Editing a minibinder against a bacterial DUF7448 domain-containing protein

The starting design is an 85-residue minibinder that lays its second and third helices against the strands and loops of its target, a bacterial DUF7448 domain-containing protein.

Target sequence, possibly one domain of the protein: MINSPLVGKIIIGMKIASDKMAVKFETTEGEIIARADADCCSHTWIEHIELPAMGFPAKVVNIESLGIEDVTPEDDDCGCTLAYICKITTNRGELILDYRNESNGYYGGNLVWPDDTGFYGGVSGQNISNEDWVEVNE

Starting design: MFRFLKFLGKESYTDEELEQILKDIEEDVDEFIRDYPDKKDIKELFMAQVFLLGFIFMNLTKKQKRKLSLVKQKLMQKVIERLRQ

Modelled complex:
Amino acid sequence: MINSPLVGKIIIGMKIASDKMAVKFETTEGEIIARADADCCSHTWIEHIELPAMGFPAKVVNIESLGIEDVTPEDDDCGCTLAYICKITTNRGELILDYRNESNGYYGGNLVWPDDTGFYGGVSGQNISNEDWVEVNE
Amino acid sequence: MFRFLKFLGKESYTDEELEQILKDIEEDVDEFIRDYPDKKDIKELFMAQVFLLGFIFMNLTKKQKRKLSLVKQKLMQKVIERLRQ
């Protein structure tokens, strides 16, 4: 169970930052932005978003981590890529966030919700211009 | 305490030694969460564990590194959940 201000909100749309380092949830009560957080010398990004099958508007019931998987390509001799799967349960189906961290295996990543300063000291409160946002579509 | 410290200084590790290291760090994180009511202390102890694990990490094989990385990140998520409570 993840503690996020998104729980209980009605999502009406989503955008992703052009650098894939943030996702914006457009809700009836305003925008909520989750941001990639990365340890030094690593990179965290949002790889894939699966939208709820019945579409928006969708009311968020619950958010939980489904786990962490090693998805390092077999031909990558030096790196370590981890996939973190976040499930957002809504009354219109599940919304899945697949975010990843690439490193030498020593470092890691996280997804930071509002009012959280991030574990690794990630970027909190930084503005991303509207020109950097891309609509998330089926 | 940091139970895995007895493994520091080795030039390589068997898979059995790695499994014990993984058990040791899991037990230590459970102890940090259980015994330290101040969230700042839990974070500091975990970050110290991560730093010290770097000295073991550098002498692991690629497959061993990936295994340690998965366990470490699972423990990181456990710590983050506690810090958000």

The binder's helix 2 rests on the target's loop residues Gly105, Tyr106 and Phe119. Helix 3 runs from the target's Asp77 across the strand residues Ile68, Leu82 and Tyr84 to Asn110 and Phe119. All structures and binding changes here are computed predictions, not observations. Each candidate is made from, and compared with, the best design so far, called the template.

The first candidate carries F57Y, in helix 2, where Phe57 lies against the target's Gly105 and Tyr106. Given this edit, the model expects diminished binding, so the template stays. The candidate cannot be placed reliably, which leaves the cost of the added hydroxyl unexplained.

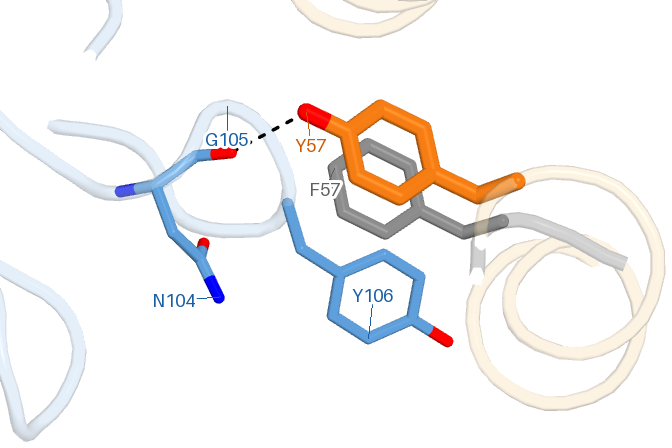
F57Y beside the target's Asn104, Gly105 and Tyr106, with the old side chain gray, the new one orange and target residues blue. In every panel, a dashed line is a polar contact in that particular model; the text counts only contacts that most of the models share.

Q73N shortens a helix 3 glutamine that touches the target's Leu82 and hydrogen-bonds to Tyr84 and Tyr120. The edit is predicted to strengthen binding, and this candidate becomes the template. Asn73 keeps Leu82 and Tyr84 but trades Tyr120 for a hydrogen bond to the Tyr107 backbone, while the binder's Phe46 leaves the target's Phe119. The shorter amide probably fits better between strand and loop.

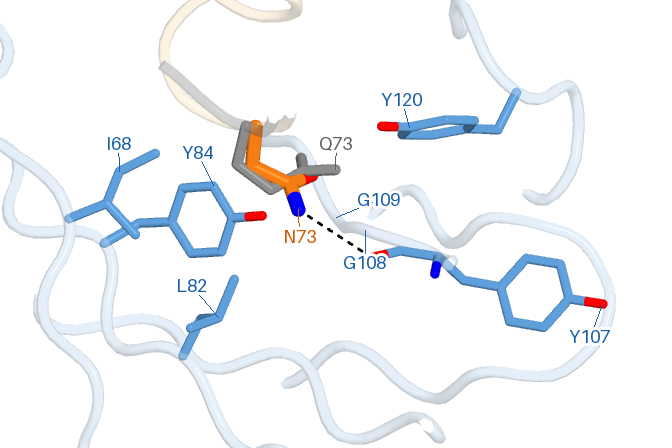
Q73N among the target's Leu82, Tyr84, Tyr107 and Tyr120.

M76R puts a charge in helix 3 where methionine meets the target's Phe119 and Tyr120. In the model it binds about as well as the template and is not kept. Arg76 forms a salt bridge with the target's Asp39, touches Gly108 and bonds to the Gly109 backbone. Losses may offset these gains, including the bond from the binder's Gln77 to the target's Asn110.

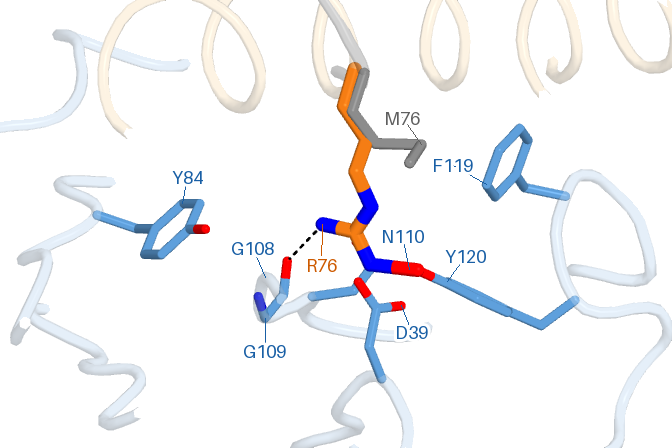
M76R with the target's Asp39, Gly109, Phe119 and Tyr120.

F2Y alters a loop residue near the binder's N-terminus with no lasting target contact. The candidate roughly matches the template in predicted binding and is set aside. Tyr2 finds no partner either, which likely explains the tie.

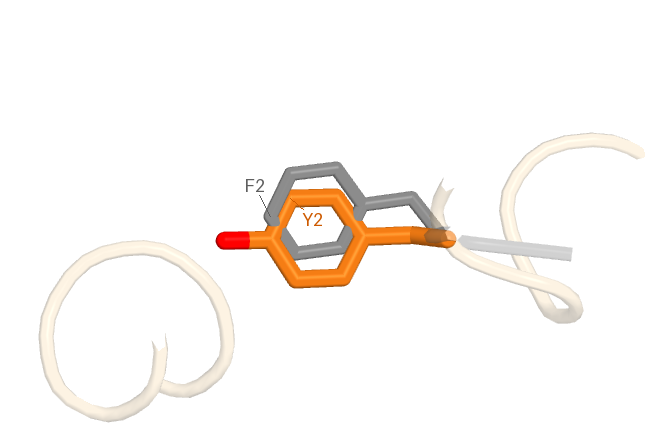
F2Y, with no target residue near enough to draw.

M47I+K72M+E81L spans both helices. Met47 rests on the target's Phe119, Lys72 hydrogen-bonds to its Tyr106 backbone, and Glu81 grazes its Met1 and Ile2. After these edits, the binder is expected to show a large loss in affinity. No dependable pose emerges. Methionine cannot donate lysine's hydrogen bond, a plausible cause, though no edit is isolated.

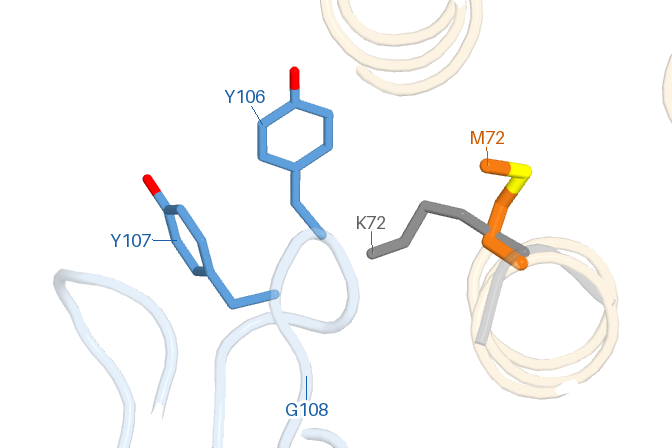
K72M overlaid on the template's pose, near the target's Tyr106, Tyr107 and Gly108.

L68F enlarges a helix 3 leucine that has no consistent contact with the target. The model expects improved binding, and the edit joins the template. Phe68 only brushes the target's Gly105 and Tyr106. The binder's Lys62 gains a salt bridge to the target's Asp77, while the binder's Leu70 loses some packing. The ring may help seat the helix, but the contacts do not settle this.

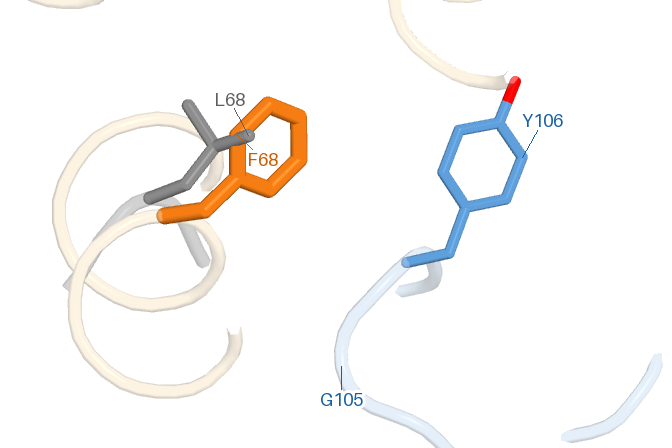
L68F beside the target's Gly105 and Tyr106.

In G54Y+K65R+K72M, Gly54 of helix 2 skims the target's Tyr106, Lys65 of helix 3 skims its Cys80 and Gly105, and Lys72 bonds to its Tyr106 backbone. The set is predicted to weaken binding greatly, and its placement is uncertain. Losing Lys72 is again a suspect, although a tyrosine in place of glycine could also crowd the target's loop.

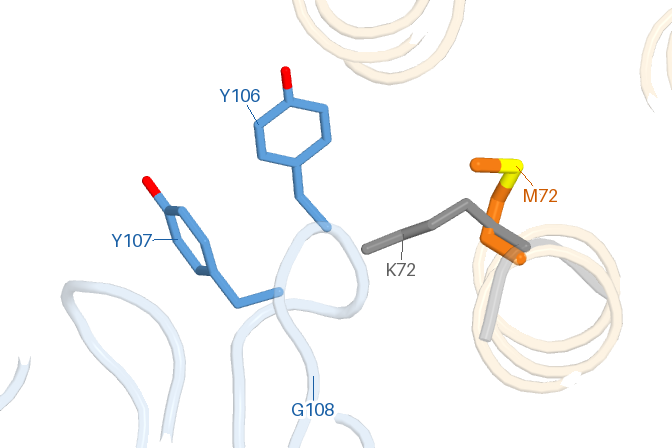
K72M from this candidate, laid onto the template's pose by the target's Tyr106 and Tyr107.

N73V replaces the asparagine that touches the target's Leu82 and bonds to Tyr84 and the Tyr107 backbone. Versus the template, it is predicted to bind far worse, with no trustworthy pose. Valine is similar in size but branched and nonpolar, suggesting that this site depends on the amide's hydrogen bonds.

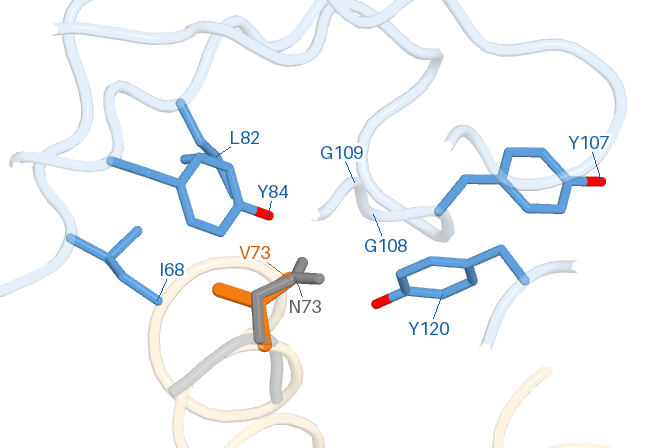
N73V among the target's Leu82, Tyr84 and Tyr107.

F57H changes the ring lying over the target's Asn104, Gly105 and Tyr106. This candidate about equals the template in computed binding and is not adopted. His57 keeps that packing and bonds to the Asn104 backbone, but the binder's Ser69 loses its bond to the target's Gly105 backbone. The changes may cancel.

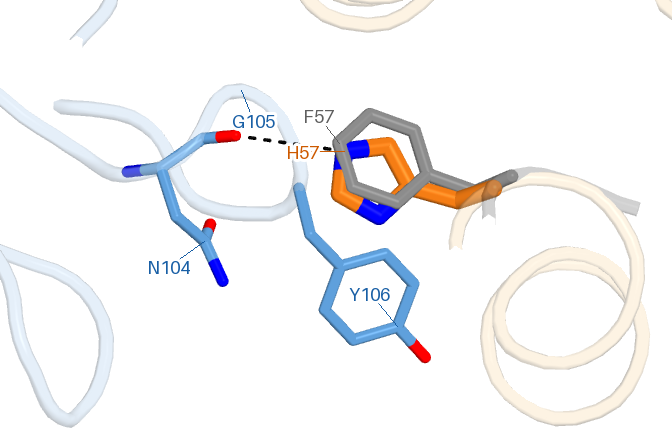
F57H against the target's Asn104, Gly105 and Tyr106.

R66K keeps the charge of a helix 3 arginine that lies along the target's Asp70, Thr72 and Cys80. After this edit, the binder shows a loss in predicted affinity. Lys66 only just reaches Asp70, so arginine's length and broad, flat tip probably matter beyond its charge.

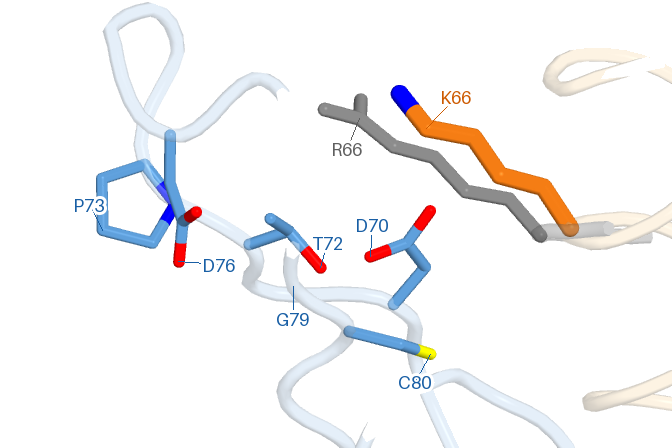
R66K near the target's Asp70, Thr72 and Cys80.

F57P+R66Y+R84Q edits the same ring and arginine, plus Arg84 in the binder's tail, which pairs with the target's Asp116 and bonds to its Leu111 backbone. Given these edits, the model expects sharply diminished binding and offers no reliable pose. Proline may distort helix 2, but either arginine's removal could contribute.

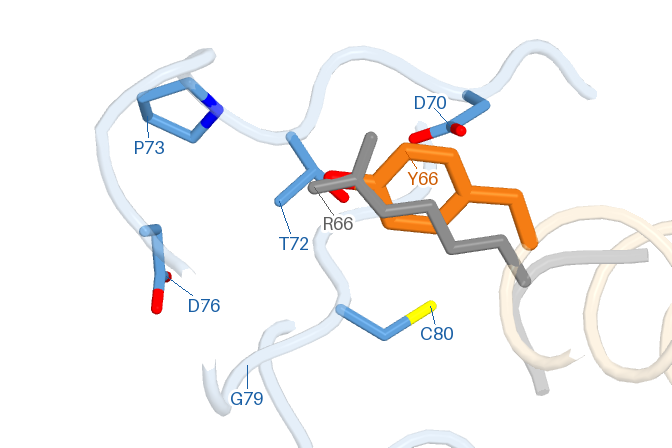
R66Y near the target's Asp70, Thr72 and Cys80.

K72L+Q77V+L83M replaces the lysine bonded to the target's Tyr106, a helix 3 glutamine that touches its Tyr84 and bonds to Gly109 and Asn110, and a tail leucine on its Phe119. The combination is predicted to weaken binding severely, leaving the pose unresolved. Lost hydrogen bonds are a reasonable guess, though the blame cannot be divided.

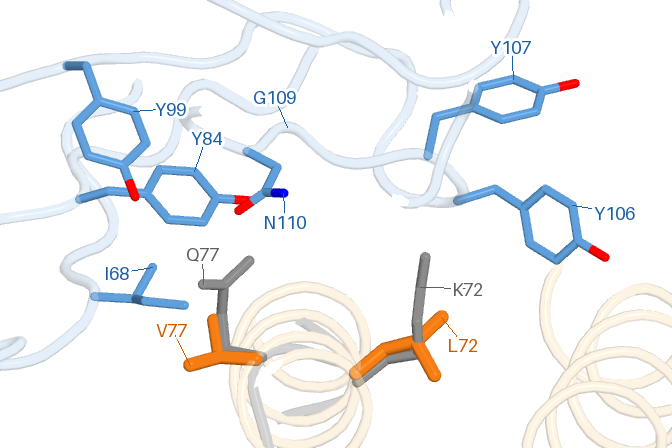
Q77V and K72L overlaid on the template's pose, with the target's Tyr84, Tyr106 and Asn110.

E81L+L83R+R84E reworks the binder's C-terminal end, where Glu81 grazes the target's Met1 and Ile2, Leu83 meets its Phe119, and Arg84 holds its Leu111 and Asp116. This candidate is predicted to bind better and becomes the template. Leu81 settles on Ile2, Arg83 brushes Met1, and Glu84 has no stable partner. The new hydrophobic contact may outweigh the lost salt bridge, but credit belongs to the set.

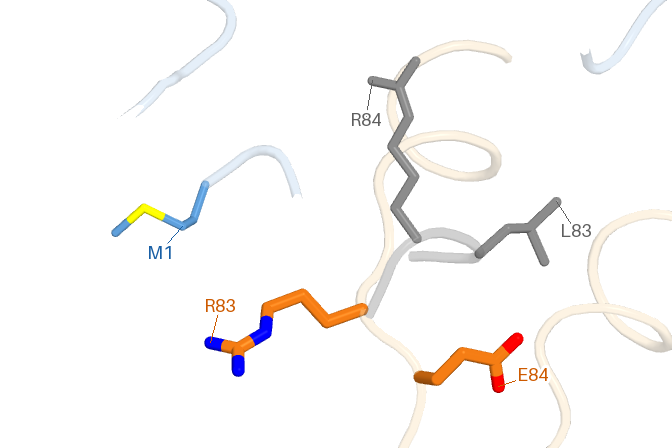
R84E and L83R near the target's Met1, with the old binder laid onto the new pose.

K43Y+K65W+I80W introduces three aromatics. Lys43 in helix 2 touches the target's Phe119, Lys65 skims its Cys80, Asn104 and Gly105, and Ile80 in helix 3 sits on its Asn110 and Phe119. The candidate falls far short of the template in modelled binding. Trp65 bonds to the Asn104 backbone, but Tyr43 loses contact and Trp80 shifts toward the target's Asp116 and Gly118. The binder's Gln77 leaves the target's Tyr84 and Asn110, suggesting that the added bulk unseats helix 3.

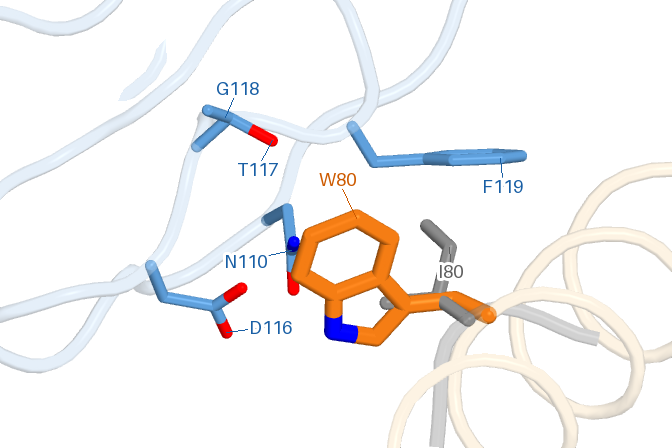
I80W with the target's Asn110, Asp116, Gly118 and Phe119.

F51L+Q77M+I80M changes Phe51 in helix 2, at the edge of the target's Tyr106, Gln77, on its Ile68, Tyr84 and Asn110, and Ile80, on its Asn110 and Phe119. After these edits, the binder is expected to lose affinity. Leu51 and Met80 keep their predecessors' partners, while Met77 retains only Tyr84. That is the most visible change, but it need not be the cause.

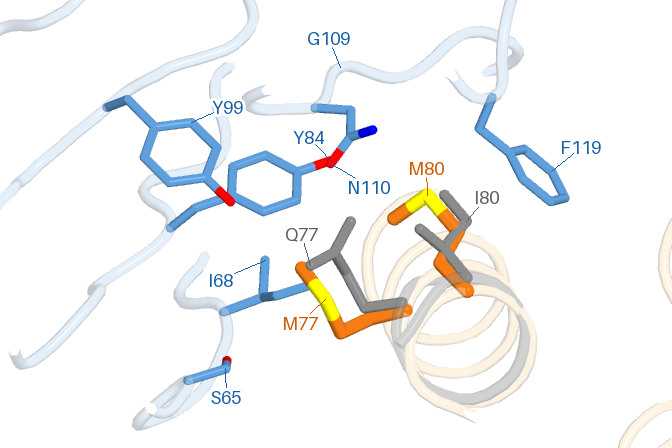
Q77M and I80M with the target's Ile68, Tyr84, Asn110 and Phe119.

V50R+F57Y+S69A edits residues facing one target loop: Val50 of helix 2 on Tyr106, Phe57 on Asn104 through Tyr106, and Ser69 of helix 3, which bonds to the Gly105 backbone and also touches Cys80. The model expects greatly diminished binding. Arg50 gains a salt bridge to the target's Asp39 and Tyr57 a bond to its Asn104 backbone, but Ala69 loses serine's bond, and the binder's Glu84 nears the target's like-charged Asp116. These costs may add to that of F57Y, which is unfavorable alone in the starting design.

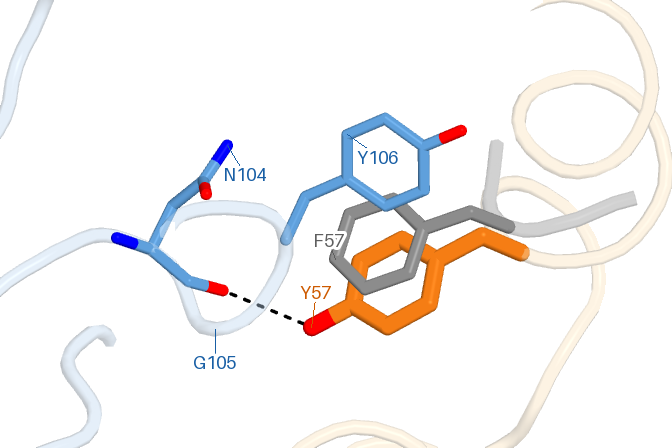
F57Y over the target's Asn104, Gly105 and Tyr106.

L70F enlarges a helix 3 leucine lying on the target's Ile68 and Glu69. The edit is predicted to weaken binding. Phe70 also reaches the target's Leu82, yet the binder's Ser69 loses its bond to the Gly105 backbone. The larger ring perhaps nudges the helix out of position.

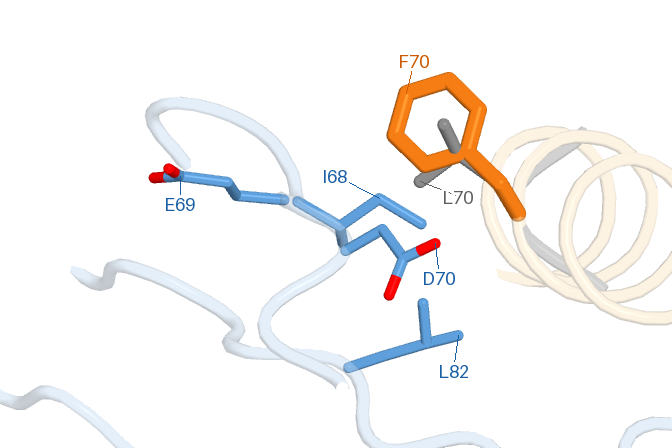
L70F against the target's Ile68, Glu69, Asp70 and Leu82.

Q77M alone replaces the glutamine that touches the target's Ile68 and Tyr84 and bonds to Asn110. It is predicted to bind about as well as the template, which stays. Met77 again keeps only Tyr84, so the Asn110 bond seems dispensable, and the loss with F51L+Q77M+I80M probably involves one or both of the other edits.

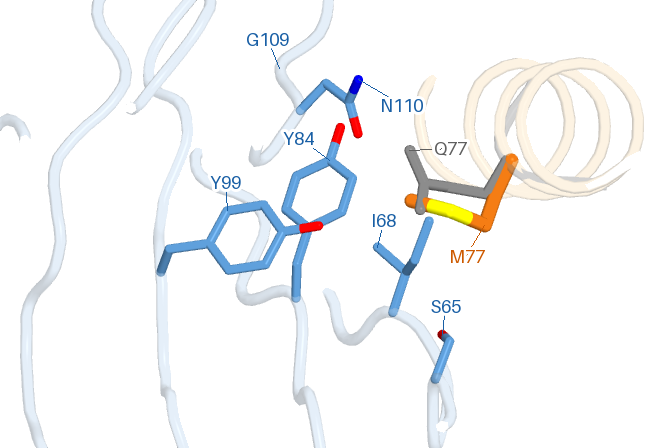
Q77M with the target's Ile68, Tyr84 and Asn110.

The best design overall carries L68F+Q73N+E81L+L83R+R84E. It is predicted to bind far better than the start, and its interface is modelled with confidence.

Final design: MFRFLKFLGKESYTDEELEQILKDIEEDVDEFIRDYPDKKDIKELFMAQVFLLGFIFMNLTKKQKRKFSLVKNKLMQKVILRREQ

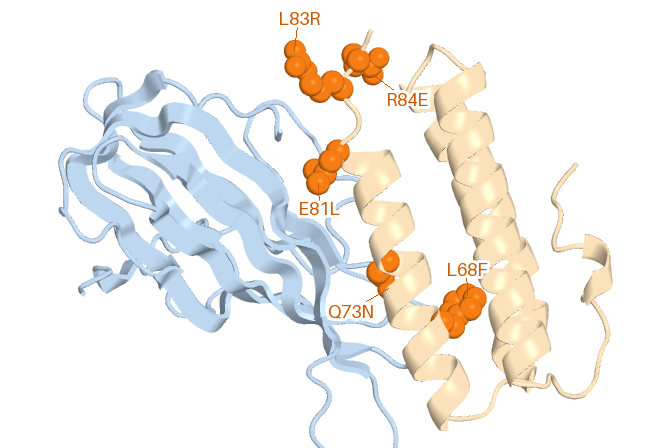
The final complex, with the target pale blue, the binder pale orange and side chains that differ from the start as orange spheres.

The predictions favor a binder that hydrogen-bonds to the backbone of the target's Gly105 to Tyr107 loop. The clearest preference is a short amide at binder position 73, linking that loop to the target's Tyr84. The binder's Ser69 and Lys72 also bond to the loop and appear worth keeping, though both are edited only in combinations. Beside the loop, the model favors phenylalanine at binder position 68, and phenylalanine or histidine over tyrosine at 57, with Val50 resting on the target's Tyr106.

Elsewhere on the binder, the predictions favor arginine at 66 and leucine at 70. Met47, Met76 and Ile80 give the target's Phe119 a nonpolar cover, and the preferred C-terminal end places Leu81 on its Ile2. Binder position 76 tolerates arginine and 77 methionine. The changes to avoid are valine at 73, lysine at 66, phenylalanine at 70, and combinations that remove Lys72, put proline in helix 2 or add several large aromatics. An extra salt bridge or packing contact does not by itself ensure better predicted binding.